# Fitting a nanobody to a Bacillaceae lipoprotein

How can a binder cover oily side chains when charged ones sit right beside them? Hydrophobic groups favor being shielded from water, whereas burying a charge is costly unless it finds a partner. Our target, the small peptidoglycan-associated lipoprotein from Bacillaceae, poses this problem at a site where helices and loops mix tyrosines and aliphatic residues with acids and lysines.

Target sequence: MKGLPLLFIASLLFITSSCNHVDSKKDLNIDQNIKQLIFFTDDQAYEQEVSYYDAIIELKKDFPIDIKNMKIITAKNARKYYDQFDIDRCPAILLVYNDQILVKVKGEATKEQIVAPINSALEKK

Starting nanobody sequence: QLQLVESGGGLVQAGGSMRLSCAASRNIKDYIVGWHRQAPGKQRELVAKILGILIVYADSVKGRFTISRDNTKNTVYLQMNSLKVEDTAVYYCAAASPYTKKAYWGQGTQVTVSS

In silico complex, binder last:
Amino acid sequence: MKGLPLLFIASLLFITSSCNHVDSKKDLNIDQNIKQLIFFTDDQAYEQEVSYYDAIIELKKDFPIDIKNMKIITAKNARKYYDQFDIDRCPAILLVYNDQILVKVKGEATKEQIVAPINSALEKK
Amino acid sequence: QLQLVESGGGLVQAGGSMRLSCAASRNIKDYIVGWHRQAPGKQRELVAKILGILIVYADSVKGRFTISRDNTKNTVYLQMNSLKVEDTAVYYCAAASPYTKKAYWGQGTQVTVSS
């Protein structure tokens, strides 16, 4: 086996493994060097969203810059992001960093179920 | 029990402006408040919401519509500028208690935008 054919095969395999161009994250203009909060709203009803809004208000007390920089996406626009963020329903809130989802809460949740993991992840540096 | 009553709808020419009002039967200072609309044959959709410091707009109305509230009058407003025929719908006011999570809806006011 000569080195050139083997290198070509390795390069071909490397090319075929890079099929996940993340256009949705680029459309949101997410800086991969910061922890980014993303809130997907529910366009139809308020009942599941109330705990999310309460959580956001509470988180603002300790993390005002992160809340100010939070990206908010309406449910109508959220469908194009479902596969990229592995969500299947709204409301949802995510904390993402360096192409990784650090926190994901979706659907019916209590305020505490939203605040605790986000607070823990934002406090870590 | 909370009652919500919308007013200010009617007929308006495309490019025009209109302000909707939503009067609440009691204090809603800390409630989540919003406007939704339903066009004929379509599902009801969010137009705008207020939760404290957060204001959310549907993309179709950003830059044209402004939601506001006057807590001394227990009233929520929707200022609609640069109206389009596509804005024709019944507009509903909604409010939800952050404590009980119960949501309340008004009966709606018709907005008709003519070309």
């Amino acid at each position: 086996m000569k080195g050139l054919p083997l290198l070509f095969i390795a390069s071909l395999l490397f090319i075929t493994s890079s099929c996940n161009h993340v256009d949705s994250k680029k459309d949101l203009n997410i800086d991969q060097n910061i922890k980014q909060l993303i809130f997907f709203t529910d366009d139809q009803a308020y009942e599941q969203e109330v705990s999310y809004y309460d959580a956001i208000i509470e988180l603002k007390k300790d993390f005002p810059i992160d809340i100010k920089n939070m990206k908010i996406i309406t449910a109508k626009n959220a469908r194009k992001y479902y596969d990229q963020f592995d969500i299947d329903r709204c409301p949802a809130i995510l904390l993402v960093y360096n192409d990784q989802i650090l926190v994901k809460v979706k659907g019916e949740a209590t305020k505490e179920q939203i605040v605790a993991p986000i607070n823990s992840a934002l406090e870590k540096k | 029990q909370l009652q919500l009553v919308e007013s200010g709808g009617g007929l308006v020419q495309a490019g025009g402006s209109m302000r909707l009002s939503c009067a609440a039967s009691r204090n809603i200072k800390d409630y989540i408040v919003g406007w939704h609309r339903q066009a004929p044959g379509k599902q009801r959709e969010l137009v705008a919401k207020i939760l404290g410091i957060l204001i959310v707009y549907a993309d179709s109305v950003k830059g044209r519509f402004t939601i506001s509230r006057d807590n001394t009058k227990n009233t929520v407003y929707l200022q609609m500028n640069s109206l389009k025929v596509e804005d024709t719908a019944v507009y509903y006011c909604a409010a939800a208690s952050p404590y009980t999570k119960k949501a309340y809806w008004g009966q709606g006011t018709q907005v008709t935008v003519s070309s």

Every structure and effect described here comes from a computer prediction, not a measurement. Residues are numbered sequentially along each chain, without an antibody numbering scheme.

The nanobody meets the target through its framework and its three binding loops, CDR1, CDR2 and CDR3. Each candidate is made from, and compared with, the working design, meaning the best so far. All changes are in the binder.

## 1. I32F and L51D

Q: Is this binder predicted to improve with I32F and L51D?

A: It appears not; modelled binding worsens. In CDR1, I32 rests against target Y46, V50 and Y53, and in CDR2, L51 also meets that Y53. The candidate cannot be placed reliably, so its contacts are unknown. A bulky ring or a charge could each disturb this hydrophobic patch.

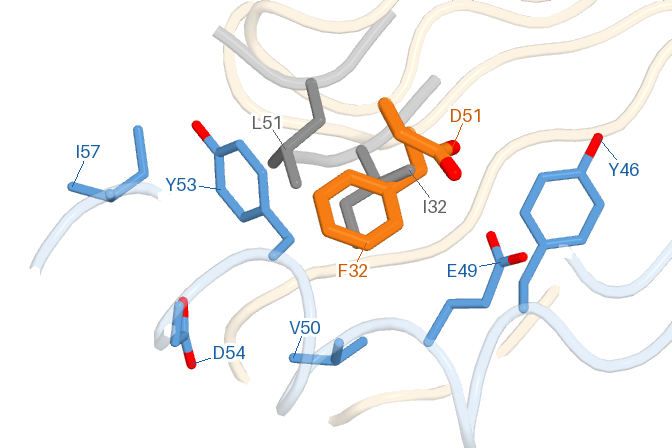
I32F and L51D, with old side chains in gray, new ones in orange, and target residues including Y46, V50 and Y53 in blue. Dashes in these pictures mark polar contacts in a single prediction; some don't hold up in repeat predictions, and the text doesn't count them.

## 2. I53D and P98I

Q: In the model, do I53D and P98I tighten or loosen the complex?

A: They tighten it greatly, and both enter the working design. In CDR2, I53 lies against target K60; aspartate keeps that contact and adds a salt bridge. In CDR3, position 98 only grazes target V50 and D54, before and after. The charge pair is a plausible cause, but neither change is tested alone.

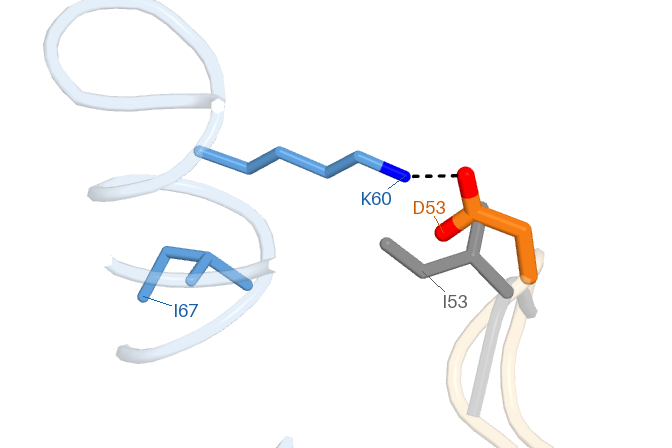
I53D with target K60 and I67.

## 3. I98R

Q: Suppose we introduce I98R. What happens to binding?

A: Predicted binding decreases sharply. Where isoleucine brushes target V50 and D54, arginine presses on the valine and forms a salt bridge with the aspartate. These contacts look favorable and do not explain the result. Immobilizing a long, charged side chain and stripping away its water may cost more than the bridge returns.

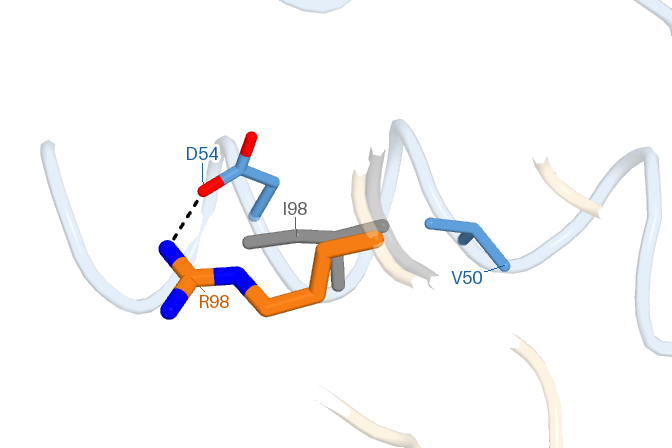
I98R with target V50 and D54.

## 4. L54F and A94L

Q: Do L54F and A94L improve this binder?

A: Apparently not; computed binding weakens. In CDR2, L54 touches target Y53 and I56, and phenylalanine also reaches F39, M70 and I72. In CDR3, position 94 stays against target Y46, but the backbone of binder G34 loses its hydrogen bond to that tyrosine. The larger leucine may nudge the ring aside, though either change could be responsible.

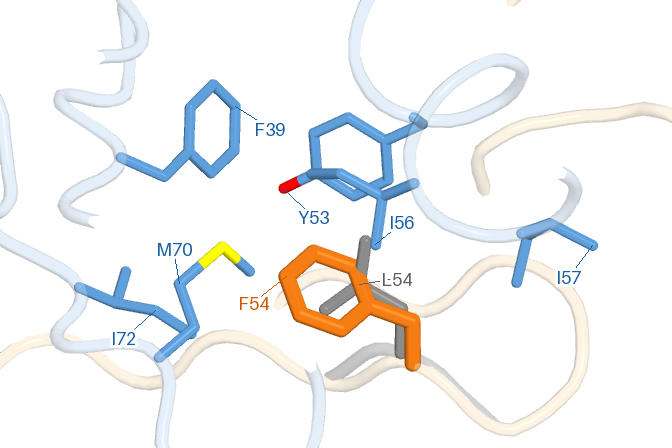
L54F with target F39, Y53, I56, I57, M70 and I72.

## 5. K101F and A103H

Q: Do K101F and A103H tighten or loosen the modelled complex?

A: They loosen it greatly. In CDR3, K101 lies along target V50 and hydrogen-bonds to S51, while A103 skims target Y46 and E47. No dependable arrangement emerges for the candidate. Phenylalanine cannot supply lysine's side-chain hydrogen bond, and histidine may crowd its neighbors, but their effects cannot be separated.

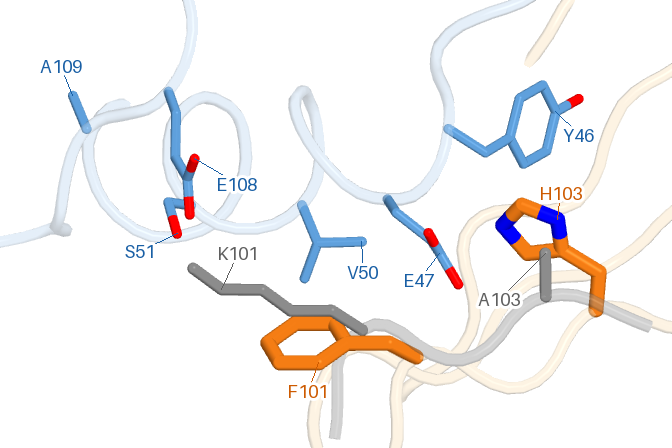
K101F and A103H with target residues including Y46, E47, V50 and S51.

## 6. I32R and S97I

Q: What happens to binding if we introduce I32R and S97I?

A: It is predicted to fall steeply. Binder I32 sits among target Y46, V50 and Y53, whereas S97 in CDR3 hardly reaches that valine. The candidate's position on the target is uncertain. A charge in a hydrophobic cluster is one likely problem, and replacing the serine may be another.

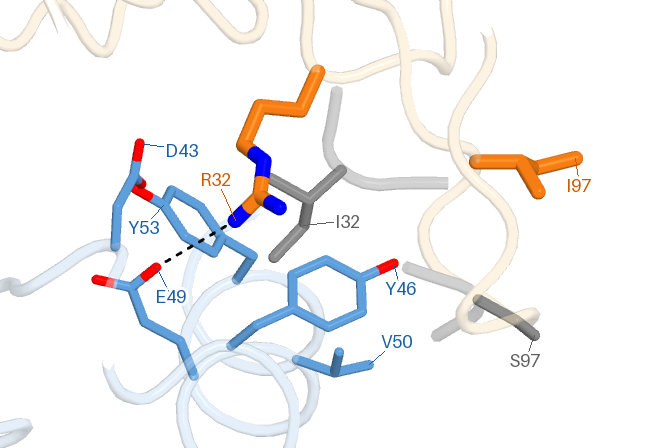
I32R and S97I with target D43, Y46, E49, V50 and Y53.

## 7. G34Y

Q: Is this binder improved by G34Y?

A: It appears not; predicted binding worsens. G34 in CDR1 hydrogen-bonds to target Y46 through its backbone. The new tyrosine instead leans on that ring and hydrogen-bonds to target E49, while binder I32 and K49 lose contact with the ring. Glycine probably leaves space that the target's tyrosine needs.

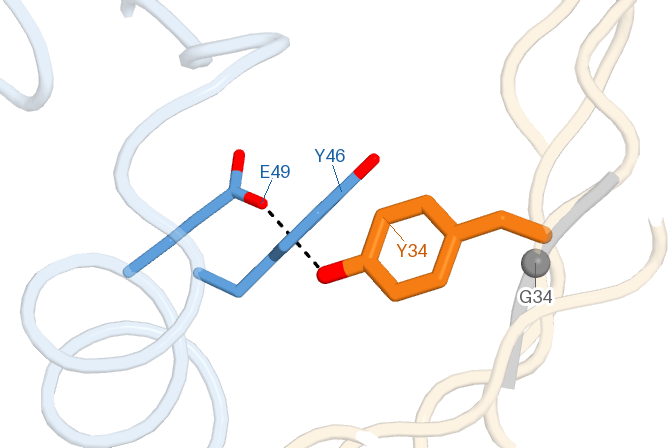
G34Y with target Y46 and E49.

## 8. D53Q and V56Y

Q: In the model, is the complex tighter or looser with D53Q and V56Y?

A: It is much looser. Neutral glutamine gives up the salt bridge to target K60 and scarcely touches it. In CDR2, V56 contacts target T41, Y53 and I72, of which tyrosine keeps only I72. Binder K49 and L54 also lose their packing against target Y53. The missing charge and the added bulk may both contribute.

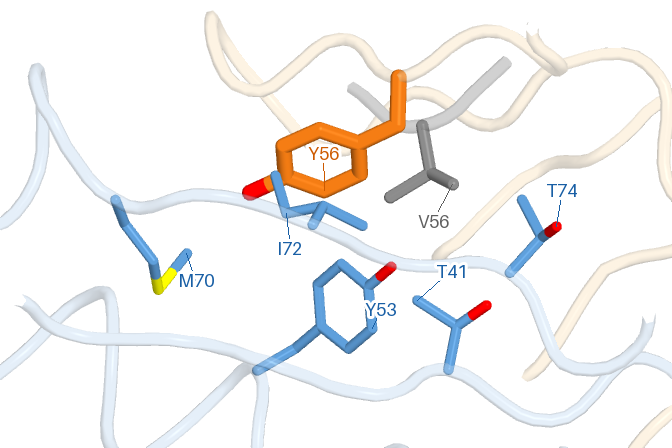
V56Y with target T41, Y53, M70, I72 and T74.

## 9. G52K

Q: Suppose we introduce G52K. How does binding respond?

A: Predicted binding increases, and K52 joins the working design. Glycine at this CDR2 position offers target I57 very little, whereas lysine settles against it, probably using the hydrocarbon part of its side chain. Elsewhere, binder K49 gains a hydrogen bond to the backbone of target A45, and binder I98 closes onto target V50.

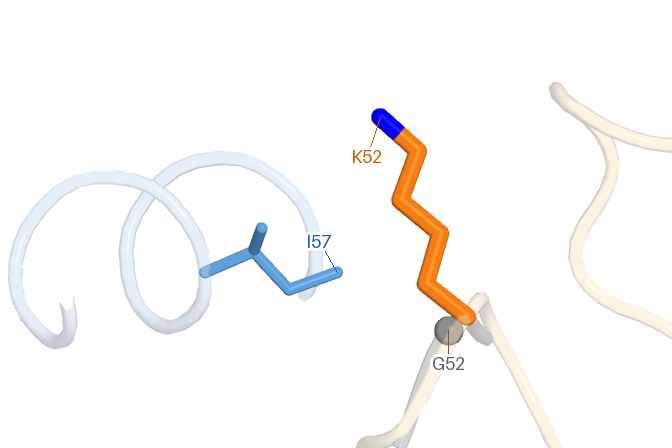
G52K with target I57.

## 10. G34F and L51I

Q: Do G34F and L51I make this a better binder?

A: It seems not; modelled binding is far weaker. Phenylalanine trades the backbone hydrogen bond to target Y46 for side-chain contact, and isoleucine keeps target Y53 but loses I57. Binder R44 and K49 also lose hydrogen bonds to target D42, Q44 and A45, although K49 finds other partners. Crowding at position 34 would fit candidate 7, but L51I may add to the loss.

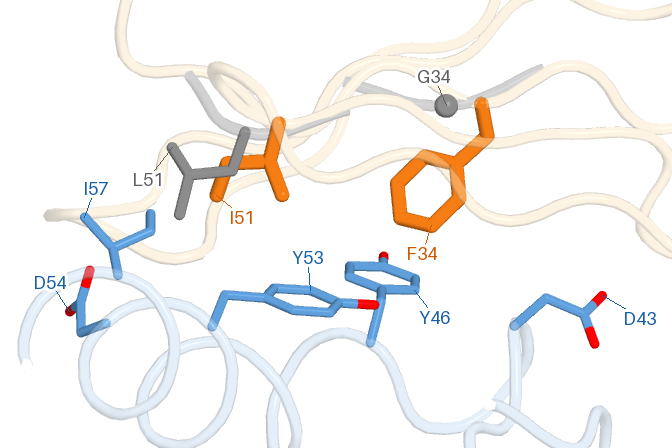
G34F and L51I with target D43, Y46, Y53, D54 and I57.

## 11. L51G and S97G

Q: Do L51G and S97G tighten or loosen the computed complex?

A: They loosen it markedly. Binder L51 covers target Y53 and I57, while glycine there only grazes the tyrosine. Position 97 stays at the fringe of target V50, and binder G34 loses its hydrogen bond to target Y46. Lost hydrophobic surface and more flexible loops are both plausible causes.

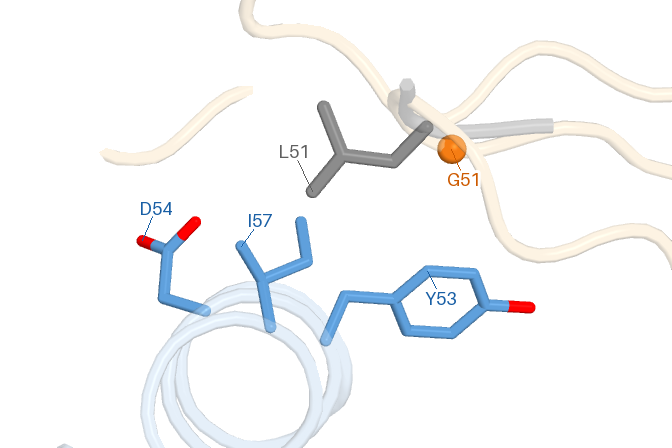
L51G with target Y53, D54 and I57.

## 12. S97G

Q: What happens to binding with S97G alone?

A: Predicted binding drops sharply. Both serine and glycine make only glancing contact with target V50. Yet binder G34 loses its bond to target Y46, and binder K49 loses target A45 and Y53, just as in candidate 11. Serine may therefore act indirectly by supporting the shape of CDR3, and the previous loss cannot simply be assigned to L51G.

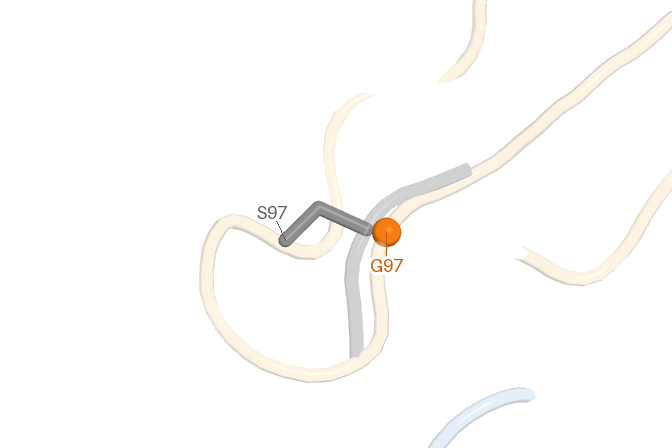
S97G, with no target residue close enough to be drawn.

## 13. S97F

Q: Is this binder improved by S97F?

A: It appears not; computed binding worsens. Despite its size, phenylalanine still only brushes target V50, and binder K101 gains contact with target E47. The contacts do not explain the decline, though it fits the idea that the loop prefers a small polar residue here.

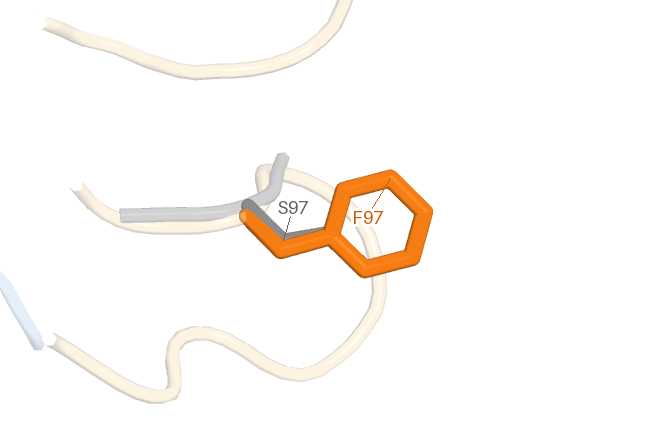
S97F, with no target residue near enough to show.

## 14. I98L

Q: In the model, does I98L tighten or loosen the complex?

A: It loosens the complex. Isoleucine rests on target V50, and leucine reaches D54 as well. Meanwhile, binder K49 loses its hydrogen bond to target A45 and its packing against Y53. Because the two side chains are isomers, shape probably matters: branching close to the backbone may suit this loop better.

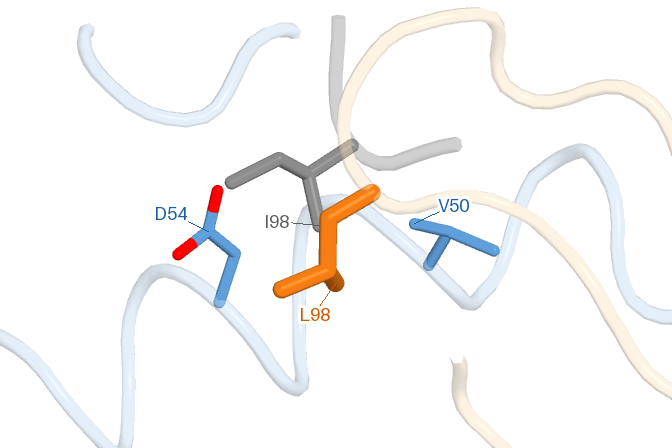
I98L with target V50 and D54.

## 15. A94F

Q: If we introduce A94F, what happens to binding?

A: It is expected to decrease greatly. Alanine fits against target Y46, but phenylalanine finds no consistent partner on the target. Binder I32 and G34 lose their hold on that tyrosine too, and a new salt bridge from binder K49 to target D43 does not compensate. Together with candidate 4, this suggests little spare room at position 94.

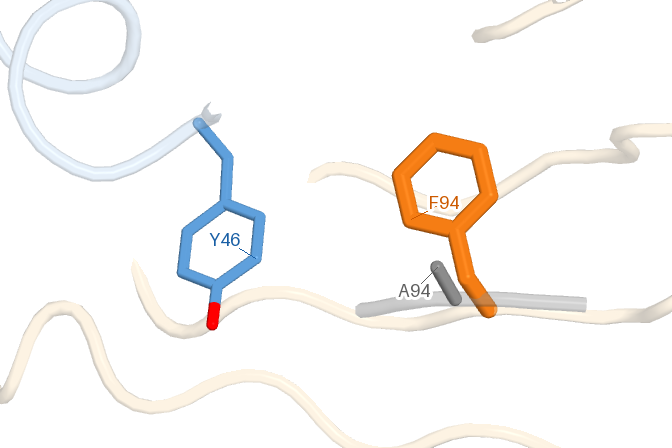
A94F with target Y46.

## 16. A103I

Q: Does A103I improve this binder?

A: Apparently not; predicted binding weakens. Alanine lightly touches target Y46 and E47, while isoleucine presses on the tyrosine. However, W105 in the binder's framework loses that same ring, and binder I98 loses target V50. The new contact seems to displace more useful ones.

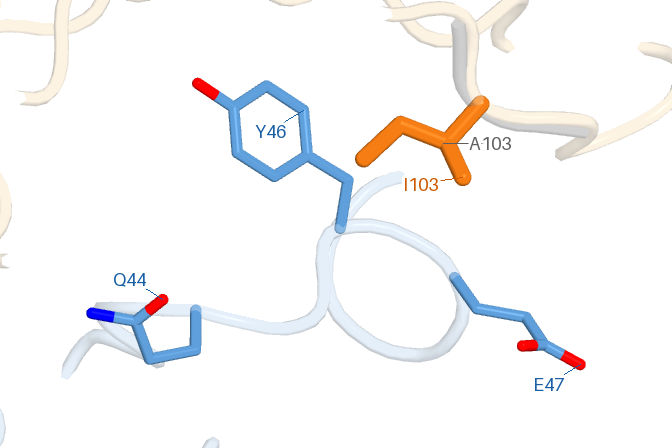
A103I with target Q44, Y46 and E47.

## 17. L54W

Q: Is the modelled complex tighter or looser with L54W?

A: It is looser. Leucine lies against target Y53, I56 and I57. Tryptophan gives up I57 and extends to target F39, M70 and I72, while binder V56 loses target T41. As with phenylalanine in candidate 4, wider reach accompanies a poorer result, perhaps because a ring seats CDR2 less well against the helix.

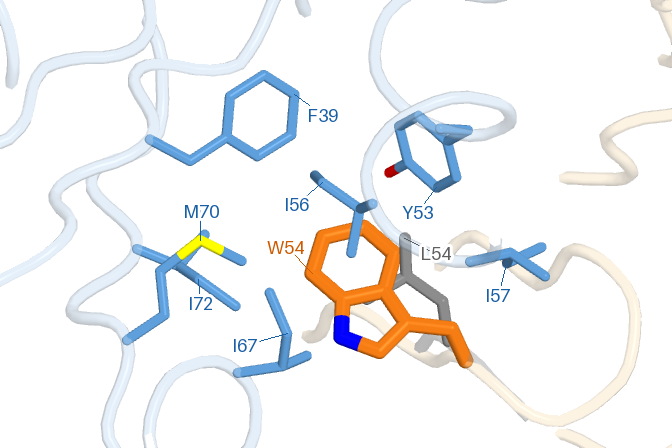
L54W with target residues including F39, Y53, I56, M70 and I72.

## 18. G34V

Q: Suppose we introduce G34V. What happens to binding?

A: Predicted binding falls steeply. Valine touches target Y46, but the backbone hydrogen bond disappears and the nanobody shifts on the target. Binder I32 loses that tyrosine, and framework R44 loses its backbone hydrogen bond to target Q44. Even a modest side chain seems too much at position 34.

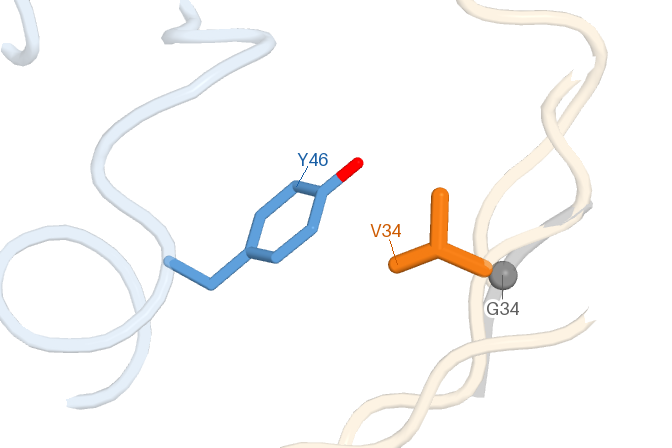
G34V with target Y46.

## 19. I32L

Q: Is this binder improved by I32L?

A: It appears so; predicted binding strengthens, and L32 joins the working design. Leucine meets target Y46, V50 and Y53, just as isoleucine does. Binder K49 gains packing against target E49 and loses its hydrogen bond to target A45, so that bond is apparently dispensable. The contacts give no clear explanation, but leucine's branching may fit the patch more comfortably.

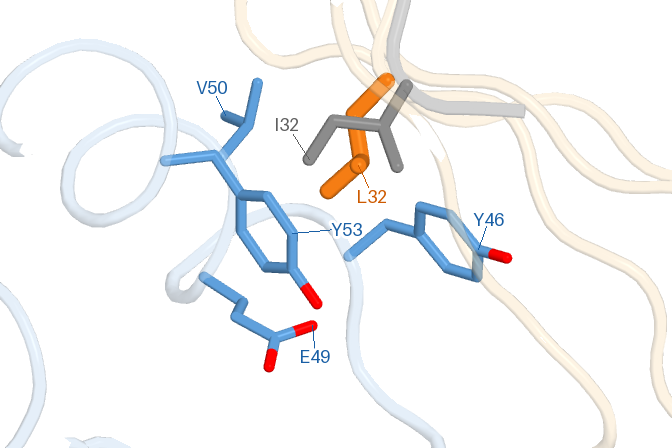
I32L with target Y46, E49, V50 and Y53.

## The resulting design

Candidate 19 ranks best in the series. It carries I32L, G52K, I53D and P98I, and is predicted to bind far better than the starting nanobody.

Final sequence: QLQLVESGGGLVQAGGSMRLSCAASRNIKDYLVGWHRQAPGKQRELVAKILKDLIVYADSVKGRFTISRDNTKNTVYLQMNSLKVEDTAVYYCAAASIYTKKAYWGQGTQVTVSS

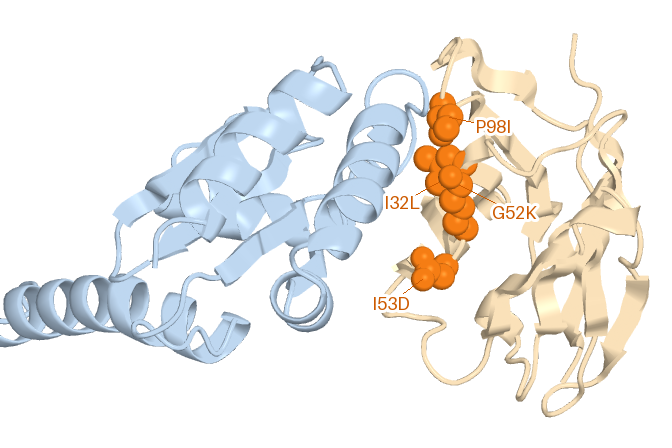
The whole final complex, with the target in pale blue, the binder in pale orange, and side chains that differ from the start as orange spheres.

## What this target wants from a binder

The predictions favor a close, uncrowded fit around target Y46. On the binder, that means glycine at 34 with its backbone hydrogen bond, and alanine at 94 and 103. Binder H36, A96 and W105 also contact the ring, and K49 forms a salt bridge with nearby target E49, though these positions are not varied here.

Along target V50, Y53, I56 and I57, the predictions favor medium-sized aliphatic side chains: leucine at binder positions 32, 51 and 54, valine at 56 and isoleucine at 98. Lysine at 52 adds contact with target I57. The favored polar partners are aspartate at 53 for target K60 and lysine at 101 for target S51. Support for positions 51, 53, 56 and 101 comes only from paired changes. Serine is preferred at 97, despite little direct contact.

The modelled results argue against added bulk around target Y46, aromatic rings at binder position 54, glycine or phenylalanine at 97, and arginine at 98. They favor side chains that preserve the neighboring interactions over those that merely touch more of the target.